# Designing a minibinder against a Linnemannia zinc-binding domain protein

The target was a reverse transcriptase zinc-binding domain-containing protein from Linnemannia, possibly a single domain of it.

Target sequence: MVAPPPPLTATFWSSFWKNQIPHNARNVWWRLLINNLPSGLHLHSIIPDMVEPLCRVCGTSLETSQHLLFSCPKKLEVWQGALSKYVEERAWTADFICSLFFPDPDPVKPLYDIPIFILIGTILASVWRYHHAFVREDQAFEPRMVLAAVDLAITQIRAQLAEKKRQNEEREPPPPVDHPPVNNNFPT

Starting binder, 64 residues: MERILKAIEEDVERMRRIFEEQLRMIAEADDDDDGLTDEDLEEMYRSNVEEYLEEVLEEIRRNA

Backbone model:
């Protein structure tokens, strides 16, 4: 793939930096957007004698940024499992999932009250963390374990959002007490 | 190896140029009601570059 990235506007970047994107996902998401992930293909271009461009998780495909995060079969299994649980069902291709991180994605409907940016950022953070556990610590990339981590993170985020909503409701002044007029002889 | 270091430096220089463009875009949008300051954005950027360098250098060490 040699296509240029889609144009990124001031409106998009303001939203990206100012929205509550999960802290542990922001760095990876930014590097995806600017095409600066240290994928196997990228590292091979720097040190061809030391790093093979093939994905070390699947062993069969060039490790582009898209493969590393989305289309590697084990990574795709994580995305499909998580999105099928938390978003209205549809076909989840790697290309479609990747497009959710770029401007003007086709709309998706979360099944729970969780902003889509938070949901996909949470999944991304888990995929990235377990990819590095594979690369750095020789831990097998196991989709079921990654999915369990995603479920836990989403549960924690939903609890935080619910608590914040409750606190906001408690700080609102009570509405004025409605009471009937003092001298009521109303026509109806 | 000079080629490796130069490639990393080019990546970092590209990242800085892109970030500065994004700062200009945010300032032009005149949207300041979310509580993030330029200092907050600079710290997020600096953290990102540090993580990138750590990731690249660790991969080089492991495969050397």
């Amino acid at each position: 793939m040699v296509a240029p990235p889609p144009p990124l506007t001031a409106t998009f970047w303001s939203s990206f930096w100012k929205n509550q994107i999960p802290h542990n996902a922001r760095n990876v998401w930014w590097r995806l957007l600017i095409n600066n992930l240290p994928s196997g293909l990228h590292l091979h271009s720097i040190i061809p004698d030391m790093v093979e461009p093939l994905c070390r998780v699947c062993g069969t495909s060039l490790e582009t940024s898209q493969h590393l995060l989305f289309s590697c079969p084990k990574k795709l299994e994580v995305w499909q499992g998580a999105l099928s649980k938390y978003v209205e069902e549809r076909a989840w291709t790697a290309d479609f999932i990747c497009s959710l991180f770029f401007p003007d994605p086709d709309p998706v409907k979360p099944l729970y009250d969780i902003p889509i940016f938070i949901l996909i950022g949470t999944i991304l953070a888990s995929v990235w963390r377990y990819h590095h556990a594979f690369v750095r610590e020789d831990q097998a990339f196991e989709p079921r374990m990654v999915l369990a981590a995603v479920d836990l993170a989403i549960t924690q985020i939903r609890a935080q959002l619910a608590e914040k909503k409750r606190q906001n409701e408690e700080r609102e002044p009570p509405p004025p007490v409605d009471h009937p007029p003092v001298n009521n002889n109303f026509p109806t | 190896m000079e080629r490796i270091l130069k490639a990393i430096e080019e990546d970092v220089e590209r990242m800085r140029r892109i970030f500065e463009e994004q700062l200009r875009m945010i300032a032009e949008a005149d949207d300041d009601d979310d509580g993030l300051t330029d200092e907050d954005l600079e710290e997020m950027y600096r953290s990102n570059v540090e993580e990138y360098l750590e990731e690249v250098l660790e991969e080089i060490r492991r495969n050397a």

The binder's two helices lay across a mostly helical site. On the target, Trp13, Trp17 and Trp30 formed an aromatic patch beside polar Asn27 and Arg31, while Leu43, Ile46 and Ile47 offered another nonpolar surface. All structures and outcomes here are a model's predictions, plausible but never checked by measurement.

Each design was built on the best one so far, called the baseline, and compared with it.

## 1. A29L

The binder's Ala29, in the loop between the helices, had no steady target contact. Tighter binding was computed for A29L. Leucine reached target Ala10, probably burying nonpolar surface that the shorter alanine left exposed. The edit entered the baseline.

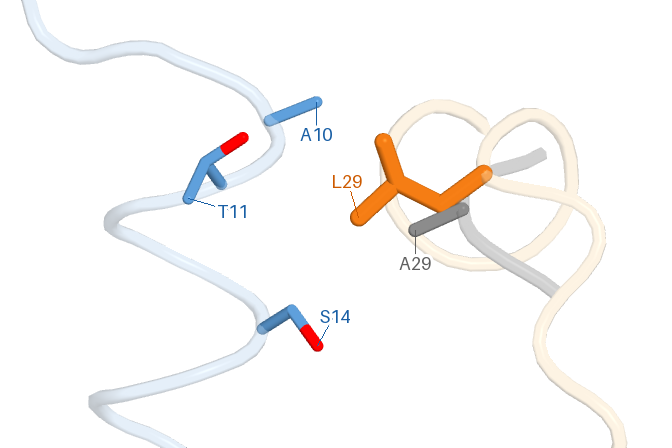
A29L near target Ala10, Thr11 and Ser14, with the old side chain gray, the new one orange and target residues blue. The close-ups each come from a single predicted structure, whose polar contacts are dashed; the description keeps to bonds found in a majority of the models.

## 2. E51T+V56F

In the binder's second helix, Glu51 hydrogen-bonded to target Asn27 and formed a salt bridge with Arg31, while Val56 rested against target Leu43. Together, these edits sharply decreased predicted affinity. Thr51 only grazed the former partners, and Phe56 touched target Leu43 and Ile46. Lost polar bonds or crowding by the ring could have been responsible. The baseline stood.

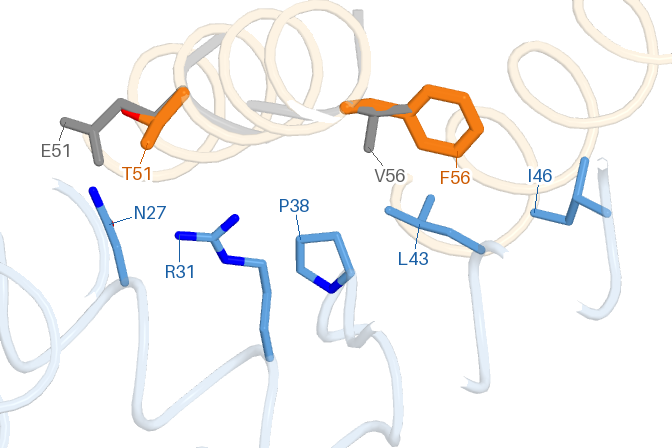
E51T+V56F with target Asn27, Arg31, Pro38, Leu43 and Ile46.

## 3. N48I

Asn48, in the binder's second helix, hydrogen-bonded to target Arg31 and the backbone of Asn27. With N48I, predicted binding stayed put. Isoleucine lay against target Asn27, Trp30 and Arg31, and binder Ser47 gained a hydrogen bond to that asparagine, but binder Glu51 lost its salt bridge. Gains and losses apparently balanced, and the baseline was kept.

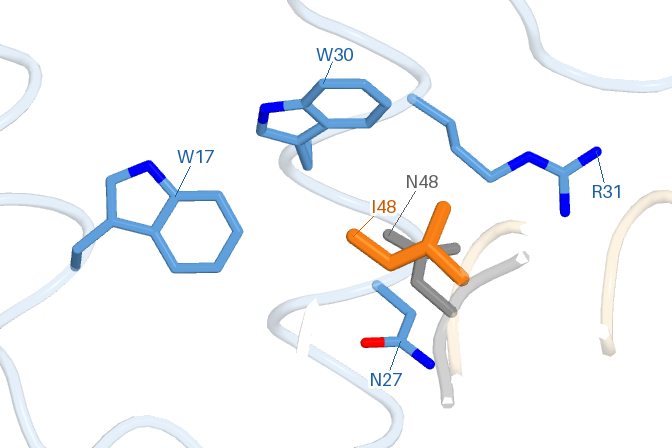
N48I among target Trp17, Asn27, Trp30 and Arg31.

## 4. R62Y

Near the binder's C-terminus, Arg62 hydrogen-bonded to the backbone of target Val135 and Arg136 and paired with Asp138. For the R62Y variant, modelled affinity stayed about level. Tyrosine exchanged those bonds for packing against target Arg56, suggesting that they were replaceable. The edit was not retained.

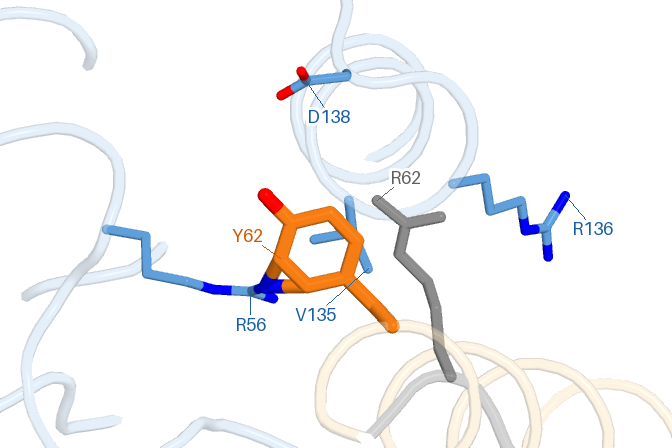
R62Y with target Arg56, Val135, Arg136 and Asp138.

## 5. Y45D

Tyr45, in the binder's second helix, leaned on target Trp30. The prediction for Y45D was worse binding. Aspartate made no lasting contact, and binder Ile26 and Leu41 slipped off target Trp17. A small, charged side chain was probably a poor cover for this aromatic patch. Tyrosine stayed.

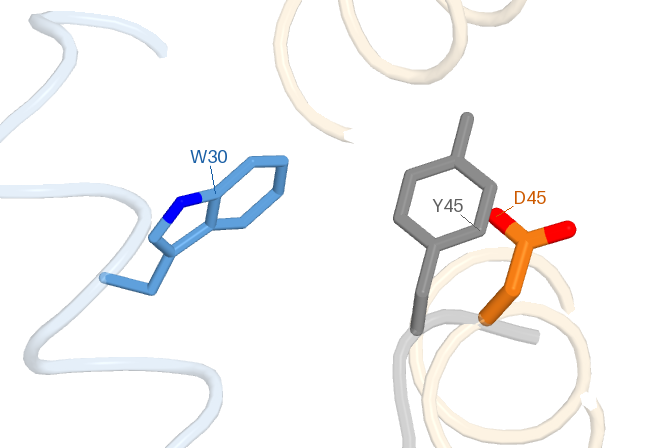
Y45D beside target Trp30.

## 6. L36V+N48I+E51D+E58D

The binder's loop residue Leu36 touched target Lys18. Along its second helix, Asn48 and Glu51 bonded to target Asn27 and Arg31, and Glu58 lay against target Arg136. Given these edits, the variant was expected to surpass the baseline in binding.

Val36 preserved the lysine contact, and Ile48 nestled among target Trp17, Asn27, Trp30 and Arg31. Asp51 kept the hydrogen bond but not the salt bridge, while Asp58 formed a salt bridge with target Arg136. Since N48I alone had been neutral, the gain presumably involved the other edits or their combination. All four were carried forward.

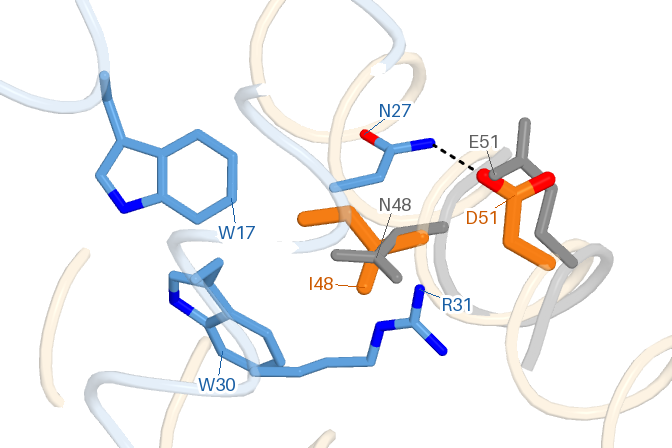
N48I and E51D with target Trp17, Asn27, Trp30 and Arg31.

## 7. R14A+F19R+E59R+I60W

In the binder's first helix, Arg14 hydrogen-bonded to the backbone of target Ile34, and Phe19 touched target Trp17. In the second, Glu59 met target Leu43 and paired with Arg56, while Ile60 contacted target Ile47. Much weaker binding was computed for this set.

Ala14 and Arg19 lost their hold on the target. Arg59 touched target Leu43 and Val135 without the salt bridge, and Trp60 covered target Ile47 and Met50. The extra packing seemingly could not offset the losses, though no single edit could be blamed. The set was discarded.

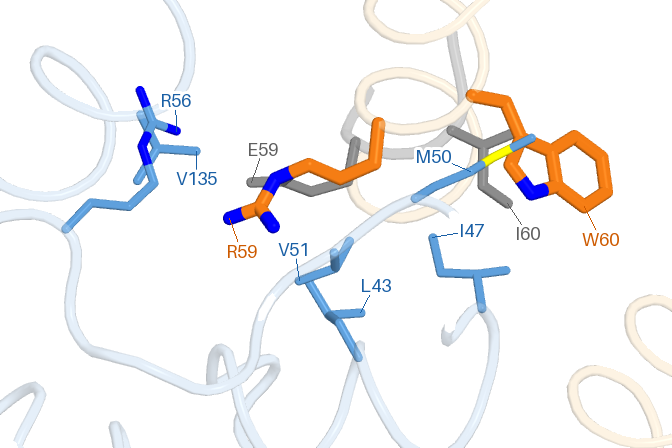
E59R and I60W with target Leu43, Ile47, Met50, Val51, Arg56 and Val135.

## 8. D58N

The binder's Asp58 formed a salt bridge with target Arg136. Changing it to asparagine left predicted affinity essentially unaltered. The neutral amide scarcely reached the arginine, so the bridge probably contributed little, as is common for ion pairs exposed to water. Aspartate remained.

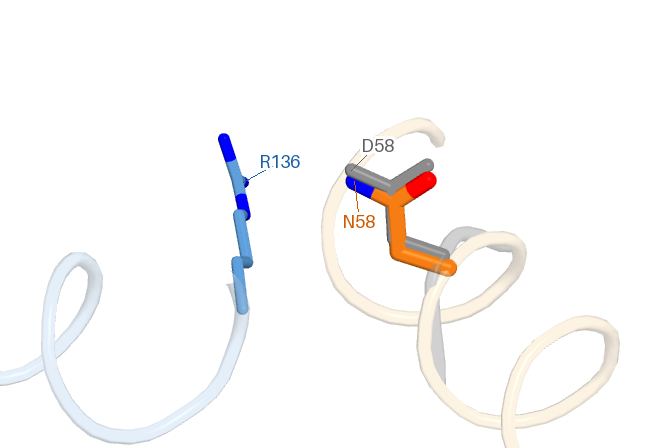
D58N beside target Arg136.

## 9. D32Y

Asp32, in the binder's loop, just brushed target Lys18. With D32Y, modelled binding held steady. Tyrosine found no stable partner, while binder Asp33 paired with the lysine. The ring apparently had nothing to bury itself against, and the baseline did not change.

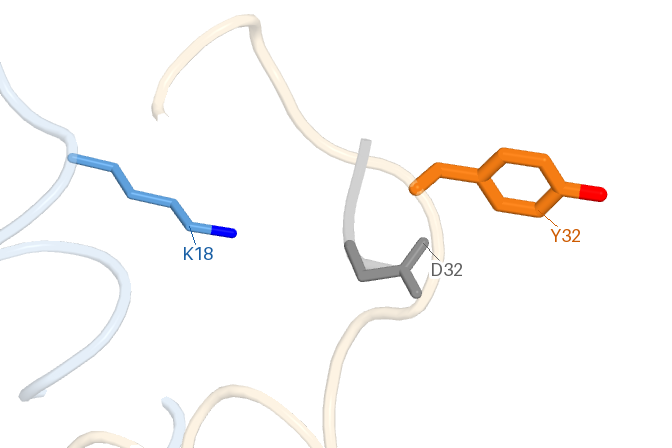
D32Y near target Lys18.

## 10. L41M

Early in the binder's second helix, Leu41 sat against target Trp17. For L41M, predicted affinity remained about level with the baseline. Methionine kept that contact, although binder Ile26 lost its own with the same ring. Either nonpolar side chain seemed adequate, and leucine was retained.

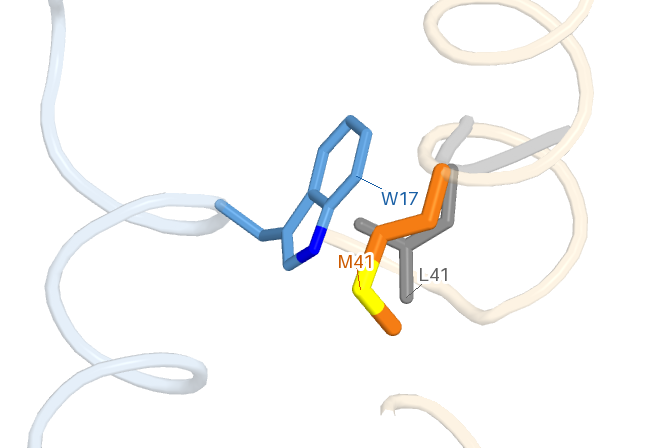
L41M against target Trp17.

## 11. Q22G+D34N

Gln22, in the binder's first helix, lay against target Trp13 and Trp30 and hydrogen-bonded to Trp17 and Trp30. The binder's loop residue Asp34 touched target Lys18. In short, Q22G+D34N was predicted to bind worse.

Gly22 had only slight contact with target Trp13, and Asn34 left the lysine. Removing the well-connected glutamine was the likelier cause, especially as glycine also destabilizes helices, but it was not tested alone. Neither edit was kept.

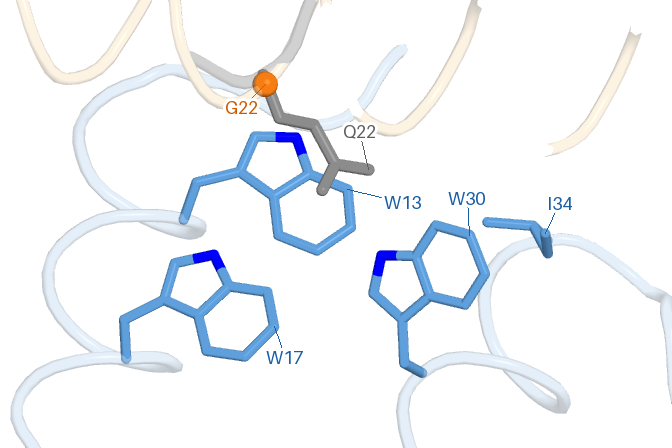
Q22G with target Trp13, Trp17, Trp30 and Ile34.

## 12. D11N+A64L

Asp11, in the binder's first helix, hydrogen-bonded to target His42, and the terminal Ala64 grazed target Met50. With both edits, the variant was expected to outdo the baseline in binding.

Neither new side chain made more than glancing contact, so direct interactions did not explain the gain. Binder Tyr52, however, regained packing on target Pro38 and a hydrogen bond to His42, possibly because the aspartate no longer competed for the histidine. This design became the baseline.

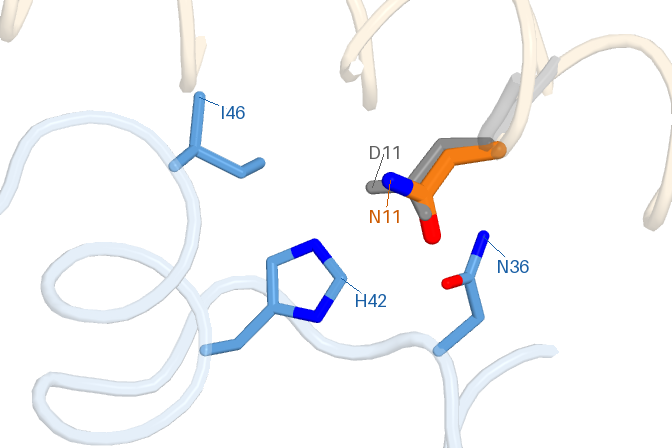
D11N near target Asn36, His42 and Ile46.

## 13. Q22F+Y45L+I48L+E55A

The binder's Gln22, Tyr45 and Ile48 all met the target's tryptophan patch. Binder Glu55 paired with target Arg31, hydrogen-bonded to Trp128 and touched Pro38 and His132. Computed binding was far weaker for this combination. The model could not place the variant reliably, so no new contacts could be read. Disturbing several central positions at once was probably too much, and the baseline stood.

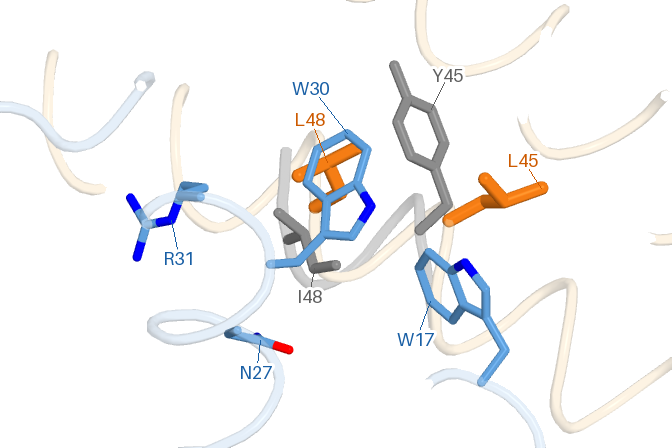
I48L and Y45L, laid onto the baseline's pose, with target Trp17, Asn27, Trp30 and Arg31.

## 14. E9L+V12L+Y45F+I48N

Glu9 and Val12, in the binder's first helix, had no regular target partners. Binder Tyr45 touched target Trp30, and Ile48 contacted target Trp17, Asn27, Trp30 and Arg31. These edits decreased predicted affinity.

The leucines stayed clear of the target, and Phe45 kept the ring contact. Asn48 recovered its hydrogen bonds but missed target Trp17. That lost packing may have mattered, although asparagine and isoleucine had tied earlier, and the contacts left the cause unsettled. The edits were dropped.

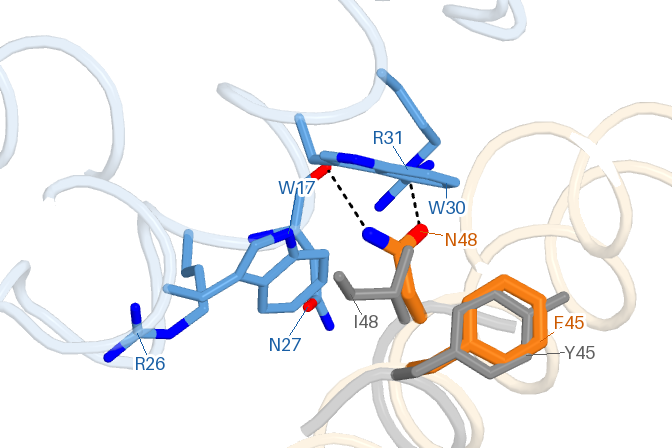
I48N and Y45F with target Trp17, Arg26, Asn27, Trp30 and Arg31.

## 15. Q22F+M25L

The binder's Gln22 hydrogen-bonded within the tryptophan patch, and Met25, a helical turn later, covered target Thr9, Ala10 and Trp13. With Q22F+M25L, predicted binding went down steeply.

Phe22 touched target Trp13 and Trp17 but could form no side-chain hydrogen bonds, and Leu25 only skimmed the surface. Binder Met15, Phe19 and Ile26 also lost contacts, suggesting that the first helix had been unseated. The baseline was kept.

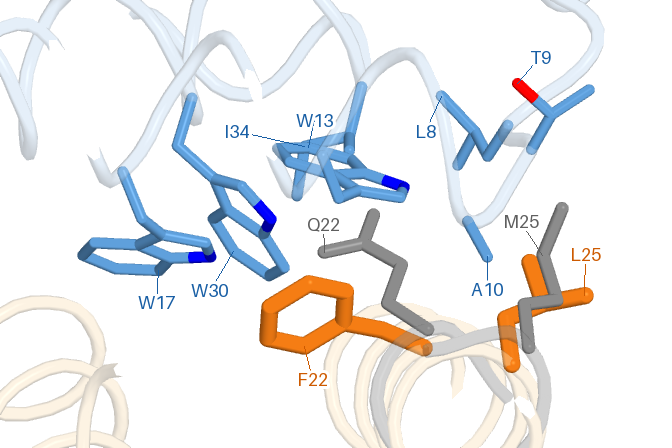
Q22F+M25L with target Leu8, Thr9, Ala10, Trp13, Trp17, Trp30 and Ile34.

## 16. M15E+Y45M

The binder's Met15 and Tyr45, one from each helix, both touched target Trp30, and the methionine also met target Asn36. For this variant, modelled affinity fell.

Glu15 kept the ring contact and bonded to target Arg31 and Asn36. Met45 made no steady contact, and binder Leu41 and Ile48 came away from target Trp17. As with Y45D, packing on the aromatic patch loosened, and the new polar bonds apparently did not compensate. Neither edit was adopted.

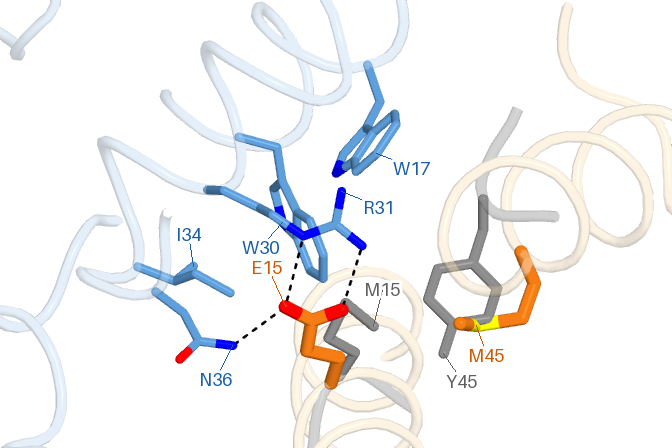
M15E+Y45M with target Trp17, Trp30, Arg31, Ile34 and Asn36.

## The best design

Design 12 finished best, carrying D11N+A29L+L36V+N48I+E51D+E58D+A64L. It was predicted to bind far better than the starting binder, with a confidently modelled interface.

Final sequence: MERILKAIEENVERMRRIFEEQLRMIAELDDDDDGVTDEDLEEMYRSIVEDYLEEVLDEIRRNL

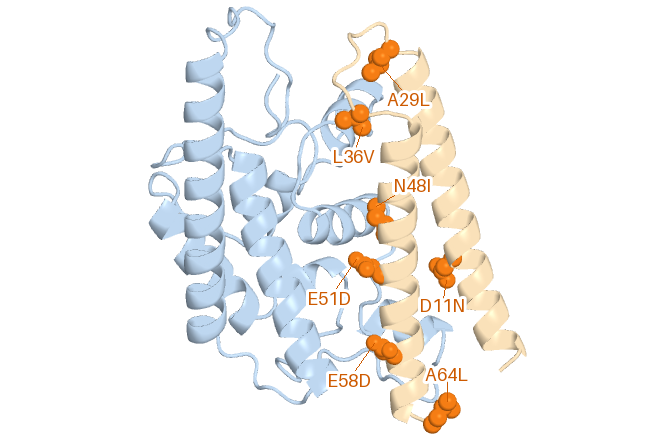
The final complex, with the target pale blue, the binder pale orange and side chains that differ from the start as orange spheres.

## What the target wants

The predictions favored close cover of target Trp13, Trp17 and Trp30 by the binder's nonpolar Met15, Phe19, Met25, Ile26, Leu41, Met44 and Ile48, with Gln22 supplying hydrogen bonds and Tyr45 an aromatic ring. Leucine at binder position 29 usefully extended that cover to target Ala10.

Farther along, the favored design placed binder Asp51 by target Asn27, Tyr52 by His42, and the acidic Glu55 and Glu59 by Arg31 and Arg56. Aliphatic Val56 and Ile60 on the binder met target Leu43 and Ile47. Binder positions 32, 41, 48, 58 and 62 each tolerated the single edit tried.

The predictions argued against replacing binder Gln22 or Tyr45, and more tentatively against large rings at 56 and 60 or arginine at 19 and 59. Of these warnings, only Y45D was tested in isolation.